User: What is the target?

Advisor: It is the bacterial putative hydroxypyruvate isomerase YgbM, possibly just one domain of it.

User: Here is its sequence: MCNGAEPNLEDGWSDKSFHSALVDSYRRHIDLVSDAGYKNLICFSGNARGMSPEDGLANAEEGLKKILEQAEKRGVTLHMELLNSKIDHPDYLCDNSAWGIELCKRLDSPNFKLLYDIYHMQISEGDVIRTIRENHQYFGHYHTAGVPGRHELDESQELYYPAIMRAIKETGFEGMWHKSSCRTGKARKIKSGR

And the starting minibinder, 91 residues long: MELDFTAKELEALLAEAMRQVREEVREEPDEEMISIEVEVSLNGLELRFGFNVFRVDDGELVAEITVYAPEDDEDGNVAREYEHDIIVFRN

A model of the two together, with the target as the first chain:
Amino acid sequence: MCNGAEPNLEDGWSDKSFHSALVDSYRRHIDLVSDAGYKNLICFSGNARGMSPEDGLANAEEGLKKILEQAEKRGVTLHMELLNSKIDHPDYLCDNSAWGIELCKRLDSPNFKLLYDIYHMQISEGDVIRTIRENHQYFGHYHTAGVPGRHELDESQELYYPAIMRAIKETGFEGMWHKSSCRTGKARKIKSGR
Amino acid sequence: MELDFTAKELEALLAEAMRQVREEVREEPDEEMISIEVEVSLNGLELRFGFNVFRVDDGELVAEITVYAPEDDEDGNVAREYEHDIIVFRN
Repeated sequence: MCNGAEPNLEDGWSDKSFHSALVDSYRRHIDLVSDAGYKNLICFSGNARGMSPEDGLANAEEGLKKILEQAEKRGVTLHMELLNSKIDHPDYLCDNSAWGIELCKRLDSPNFKLLYDIYHMQISEGDVIRTIRENHQYFGHYHTAGVPGRHELDESQELYYPAIMRAIKETGFEGMWHKSSCRTGKARKIKSGR
Repeated sequence: MELDFTAKELEALLAEAMRQVREEVREEPDEEMISIEVEVSLNGLELRFGFNVFRVDDGELVAEITVYAPEDDEDGNVAREYEHDIIVFRN
């Protein structure tokens, strides 16, 4: 995840008119986050503005290919966020996992993934657990509806989060902190009785 | 985009946050979900960590983590969110 960046959701990679600015910005940001020790950066499709989904895919593929060699060289993974266009982000193009997955397949890079936002994808398409189980290789990061400063899930939630979290774990997902937090359960010293 | 701290600095504060979270989780062994907020300070850097911790199997936990600025903005809202992720760990 890009630490400290402010996203621009509407002027994104599906719109060729922004490619020059986006390429310049993302090349700088790939270096900045890599130099600081981070491995992840968020990106966005932007709005369709009358484009077909297919034209948006072709445009995003063309633009992103211009920065992915650098991302691979620097060890930075780009995550395009899946956001719902029904309620929160009208006209946003990457509003369903199938579109995002096809982009991943076209780019064919280990350093391009999707940010699967559980809140947004429940609104867009539902079928959350099956989608995660079947497509987890394309999902490099997960978000929920958690509100900063409020980490409780309220009674209006339609999702049973324990089952969703189990599905994520069962895919082998470890998240960005697994190295520092995973050490507690794997030490052979504990098992040897020392 | 502006970076306020390095990944190494964040990892150090997270390690202390996780230590506190593990203590809280052990104190509530029957809870399916536990919501915890901690503030951690190290070498002049202070962050708030929000955790939603889910018990998913015997001894296995999944947490949603939000990392944000230690103080709210002038309107009482979160001034900045630095990170939002899911991690898997054992208590």

Where does it sit?

Advisor: Its strands lie against the target's H141 to H151 stretch and the helix carrying M165, R166 and K169. Its N-terminal loop and helix reach the target's L32, Y38 and W177. Every structure here is modelled, and every change in binding is predicted rather than measured.

User: The first round is L14->F + V67->A. The binder's helical L14 rests on the target's W177, while strand residue V67 has no steady contact. Is predicted binding preserved, improved or reduced?

Advisor: Improved, so this becomes the working design. The pose shifts, F14 meets both W177 and S180, and the binder's D72 gains a salt bridge to R150. A67 makes no steady contact. A broader aromatic face may suit the tryptophan, but neither swap can be credited alone.

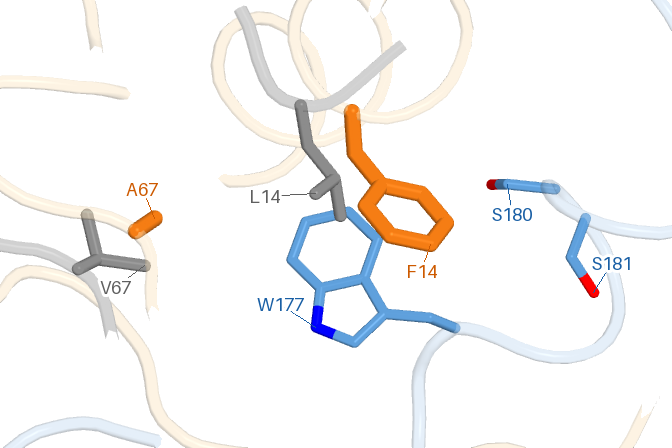
L14->F + V67->A near target W177, S180 and S181, with old side chains gray, new ones orange and target residues blue. Dashes in these pictures mark polar contacts in a single prediction; the description keeps to bonds found in a majority of the models.

User: E39, in the binder's first strand, has no steady target contact. With E39->D, would you expect a stronger or weaker binder?

Advisor: Neither; the prediction is comparable, and the working design stays. D39 makes no lasting contact either, which probably explains the tolerance, although the binder's E37 loses its salt bridge to R150.

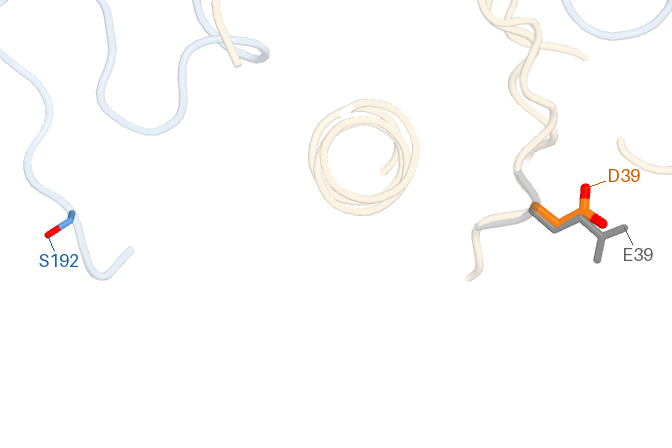
E39->D near target S192.

User: In the binder's second strand, R48 sits near the like-charged target R150, and G50 grazes P148 and G149. Should R48->E + G50->L bind worse than the working design?

Advisor: Yes, it is predicted to be worse, so we drop it. Neither new residue holds a contact, the pose shifts, and the binder's N52 and E64 lose hydrogen bonds to the target backbone. Leucine may crowd a spot where glycine fits, outweighing any relief of repulsion.

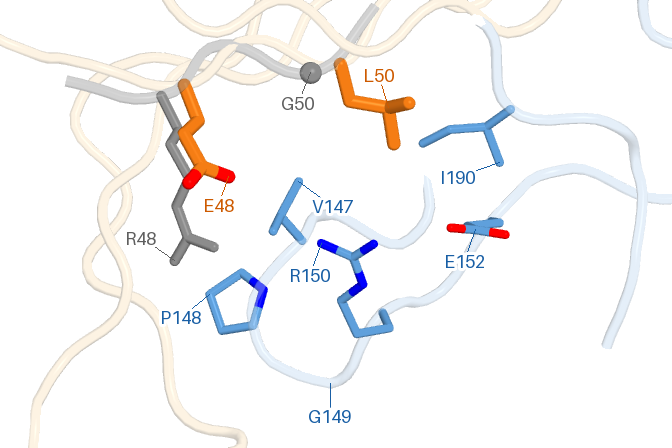
R48->E + G50->L near target P148, G149 and R150.

User: The binder's E60, in the third strand, lies against the target's K169 and forms a salt bridge with it. Does E60->L cost any binding?

Advisor: No, it gains predicted binding and joins the working design. L60 still lies against K169, without the salt bridge. Leucine plausibly suits the lysine's hydrocarbon stem, while the binder's D57 still pairs with its charge.

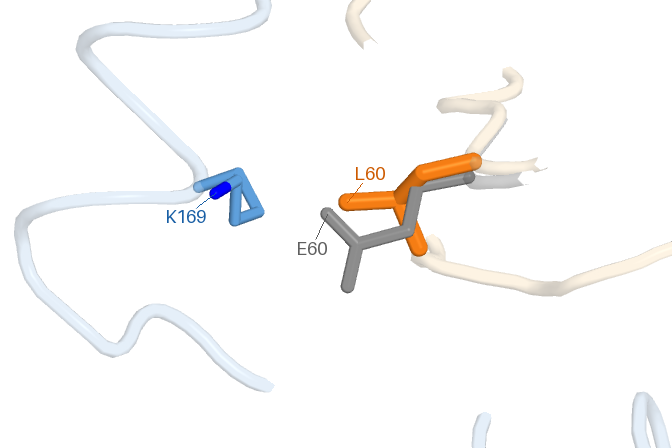
E60->L beside target K169.

User: The binder's helical E11 touches W177 and hydrogen-bonds to S180. I86, in its fourth strand, contacts Y142 and F173 and pairs backbones with G175. Does E11->R + I86->T preserve, improve or reduce binding?

Advisor: It sharply reduces predicted binding, so we discard it. The pose shifts, and R11 only brushes the target. T86 keeps F173 and G175 but trades its packing against Y142 for a hydrogen bond to that residue's backbone. Either the lost S180 bond or a polar group among aromatics could be responsible.

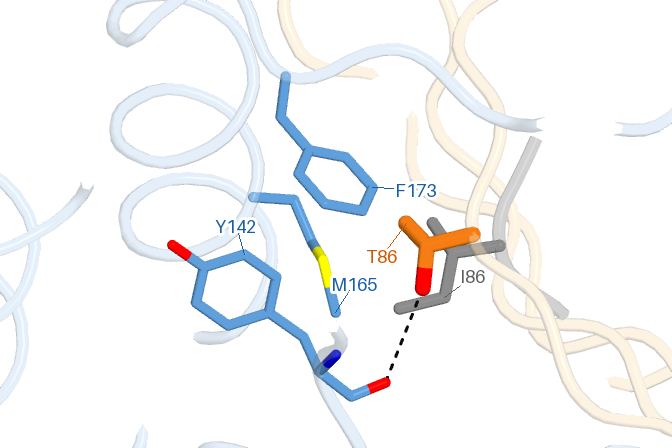
I86->T near target Y142, M165 and F173.

User: The binder's F14 covers W177 and S180, and its strand residue F51 skims P148 and G149. Would F14->W + F51->N be stronger or weaker?

Advisor: Much weaker in the prediction, so both phenylalanines stay. W14 touches only W177, N51 has no steady contact, and the shifted pose loses the binder's E11 bond to S180. Tryptophan may be too bulky, or losing F51 may unsettle the binder's fold.

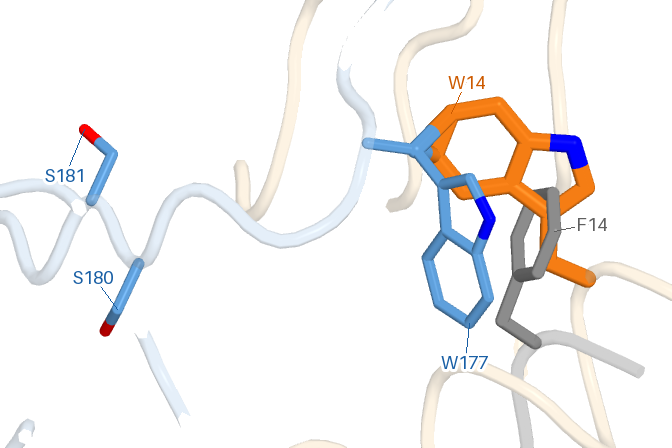
F14->W near target W177, S180 and S181.

User: The binder's loop residue E32 leans on the target's Y160 and hydrogen-bonds to it. Should E32->D bind worse?

Advisor: No, it is expected to bind about the same, and the working design stands. D32 loses the packing but keeps the hydrogen bond, suggesting that the carboxylate matters more than side-chain length.

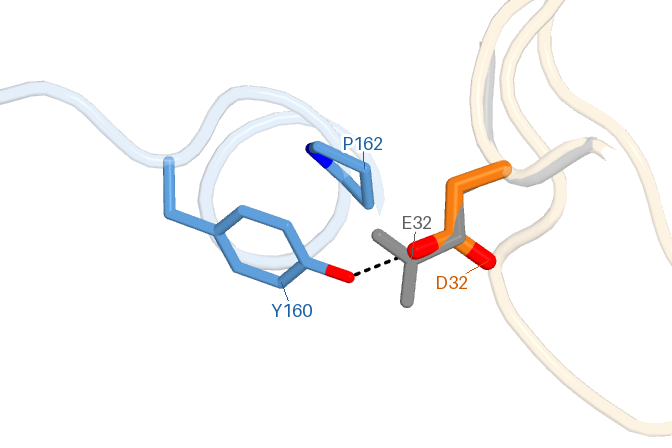
E32->D near target Y160 and P162.

User: In the binder's fourth strand, H84 hydrogen-bonds to the target's H141 and nestles against H141 and H143. Does H84->T cost us anything?

Advisor: Yes, predicted binding drops, so H84 stays. T84 touches both histidines, but now bonds to H141 through its backbone, and the pose shifts. The imidazole probably supplies a fit and a polar contact that threonine cannot match.

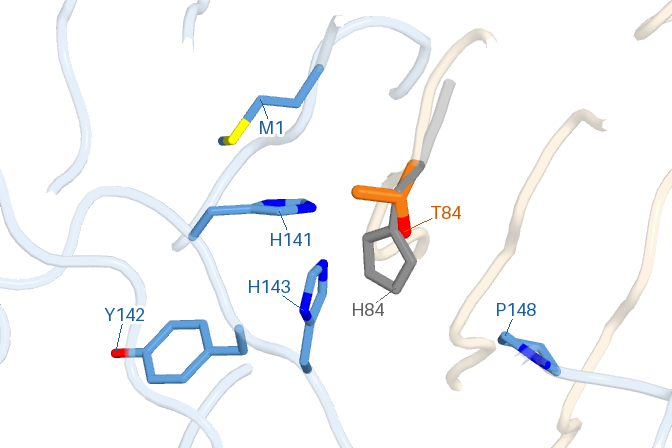
H84->T near target H141 and H143.

User: The binder's E64, in the third strand, hydrogen-bonds to T144's side chain and backbone, and contacts P148. Is binding preserved, improved or reduced after E64->L?

Advisor: Greatly reduced, according to the prediction, so we keep E64. The binder adopts a different pose, with L64 hardly reaching T144. Leucine's side chain cannot accept hydrogen bonds, so a polar anchor is probably lost.

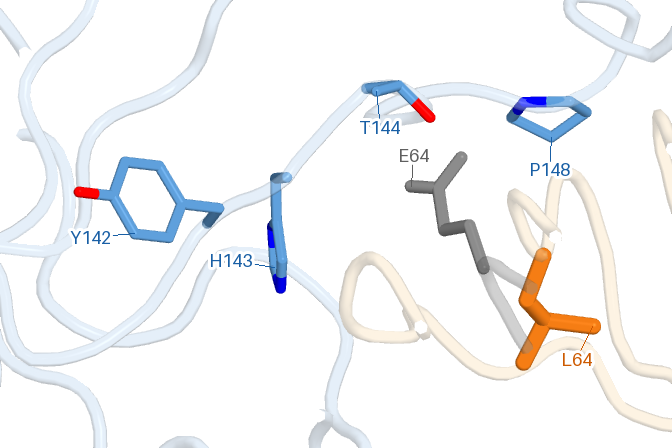
E64->L near target T144 and P148.

User: The binder's helical R22 hydrogen-bonds to the backbone of the target's S181. Would R22->Y make it stronger or weaker?

Advisor: Weaker, as modelled, so R22 remains. Y22 also bonds to that backbone, and the contacts do not explain the loss.

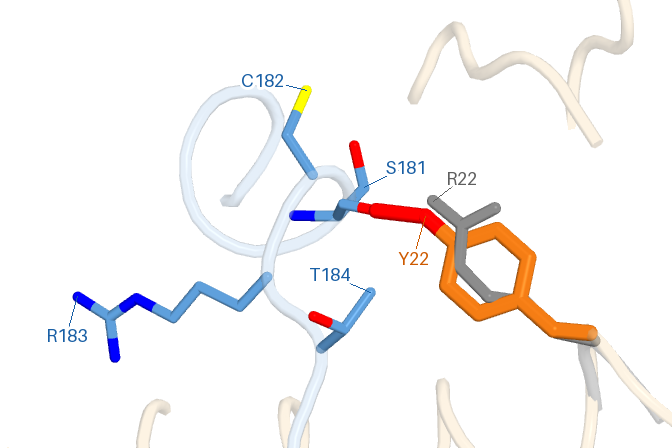
R22->Y near target S181 to T184.

User: Next is E64->D + H84->W, changing the binder's partners for T144 and for H141 and H143. Should this bind worse than the working design?

Advisor: Yes, far worse in the prediction, and we set it aside. In a different pose, D64 still bonds to T144 but takes G146's backbone instead of T144's. W84 leaves the histidines and just grazes K179 and S180. Shorter reach and added bulk may both contribute, consistent with the earlier losses at these positions.

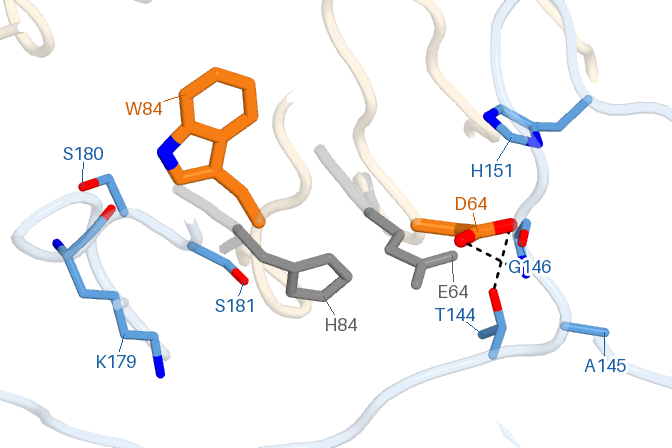
E64->D + H84->W near target T144, G146, K179 and S180.

User: The binder's loop residue L3 touches L32 and Y38, and its strand residue V56 touches M165 and R166. Does L3->R + V56->I cost binding?

Advisor: No cost; predicted binding holds, and the working design is unchanged. R3 has no steady contact, while I56 extends to P162 and K169 and bonds to R166 through its backbone. A gain on that helix may offset a loss near the binder's N-terminus.

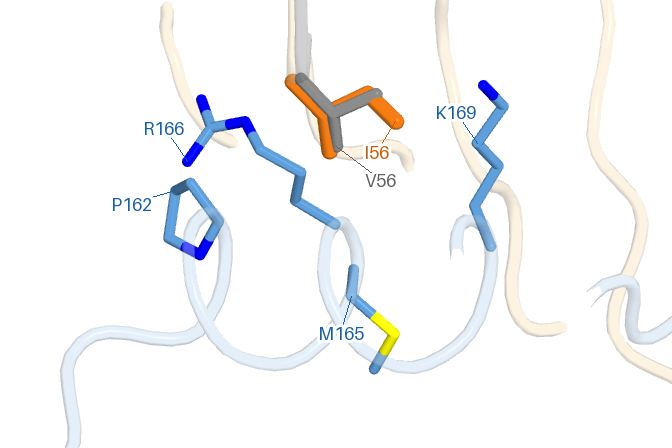
V56->I near target P162, M165, R166 and K169.

User: E71, in a binder loop, has no lasting target contact. Does E71->Q preserve, improve or reduce binding?

Advisor: It reduces predicted binding, so E71 stays. Q71 has no steady contact either, yet the binder's E11 loses W177 and S180, and its H84 loses the H141 bond. Local contacts do not explain this.

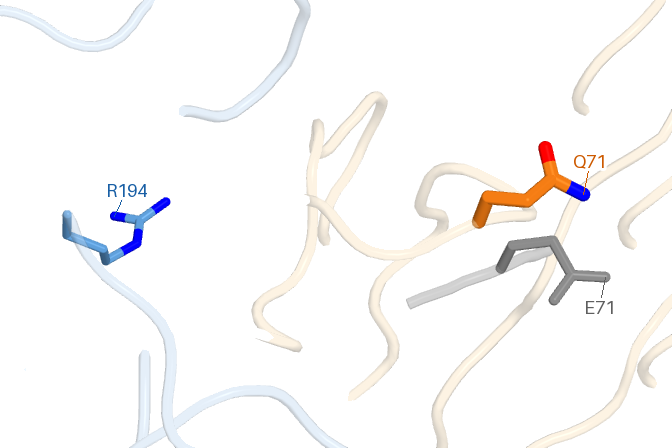
E71->Q near target R194.

User: The binder's helical M18 brushes S181. Its strand residue N52 rests on P148 and bonds to G149's backbone. Is M18->T + N52->W stronger or weaker?

Advisor: It is predicted to be much weaker and is not kept. T18 holds no contact, and W52 touches P148 and L153 without the G149 bond. The pose shifts, and the binder's E11 and F14 lose S180. Replacing a small polar group with a large ring is a plausible cause, though M18->T may share the blame.

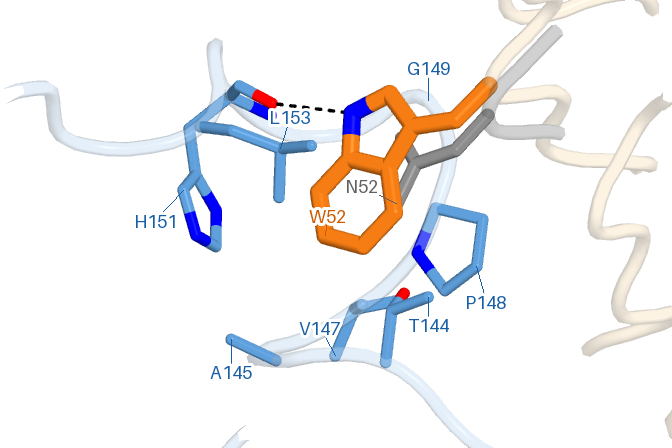
N52->W near target P148, G149 and L153.

User: Consider L3->V + R22->W, where the binder's L3 contacts L32 and Y38 and its R22 bonds to S181. Should it bind worse?

Advisor: Yes, far worse by prediction, so neither swap carries forward. V3 keeps both contacts and adds A36, while W22 has no steady contact. The binder's D57 also loses its K169 salt bridge. Since tyrosine at 22 also hurt, I suspect that position, without proof.

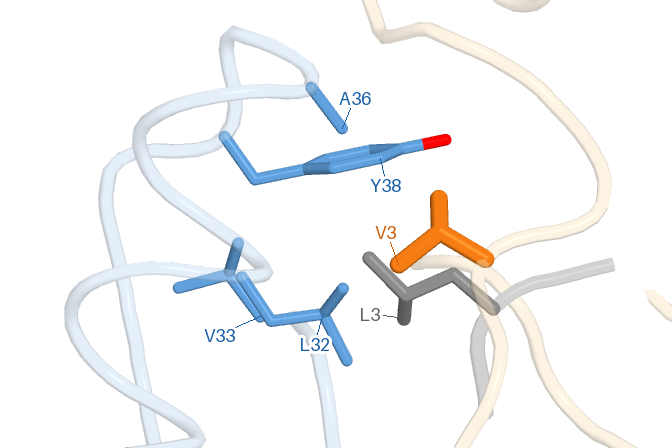
L3->V near target L32, A36 and Y38.

User: The binder's loop residue V78 sits against the target's V147 and R150. Does V78->T cost anything?

Advisor: Yes, predicted binding falls, and V78 stays. T78 loses both contacts. Its shape is similar, but a hydroxyl in place of a methyl probably suits this nonpolar contact less well.

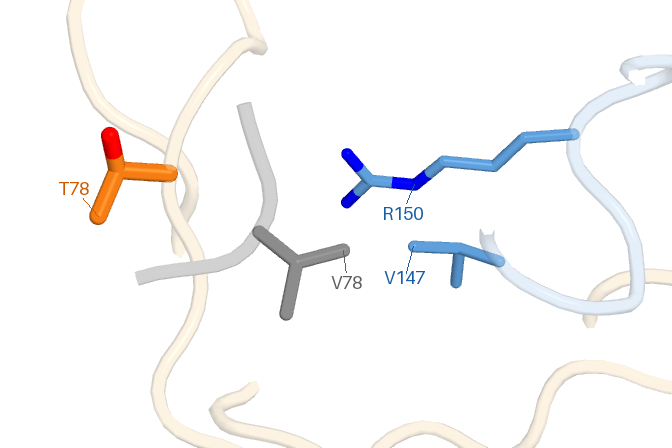
V78->T near target V147 and R150.

User: Which design is best overall?

Advisor: The one carrying L14->F + V67->A + E60->L, predicted to bind far better than the start, with a confidently modelled interface.

Its sequence is: MELDFTAKELEALFAEAMRQVREEVREEPDEEMISIEVEVSLNGLELRFGFNVFRVDDGLLVAEITAYAPEDDEDGNVAREYEHDIIVFRN

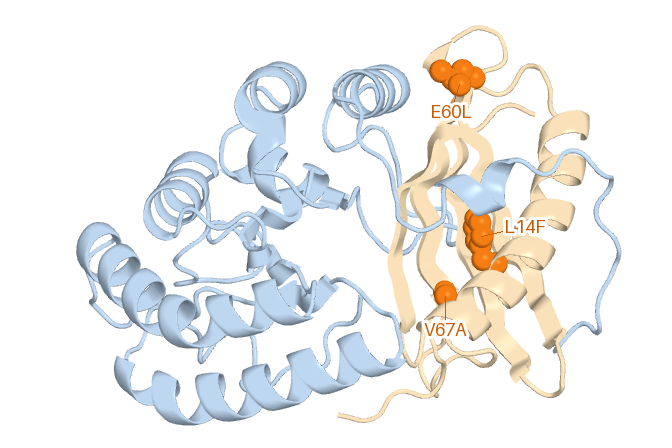
The final complex, with the target pale blue, the binder pale orange and side chains changed from the start as orange spheres.

User: So what does this target want from a binder?

Advisor: The predictions favor polar anchors surrounded by well-fitted nonpolar side chains. The clearest anchors are the binder's E64 at the target's T144 and its H84 at H141 and H143. Single swaps also support leucine at binder position 60 against K169, valine at 78 against V147 and R150, arginine at 22 by S181, and glutamate at 71. Either acid serves at 32, facing Y160.

Paired swaps give less certain support for the binder's F14 and E11 at W177 and S180, N52 at G149, and I86 at Y142 and F173. In the model, its F54, V56 and V62 cover M165, while D57 pairs with R166 and K169.

The predictions argue against leucine at 64, threonine at 78 or 84, and aromatics at 22. They also suggest avoiding extra bulk at 50, 52 and 84, or anything larger than phenylalanine at 14, since those variants all came with a changed pose and weaker predicted binding.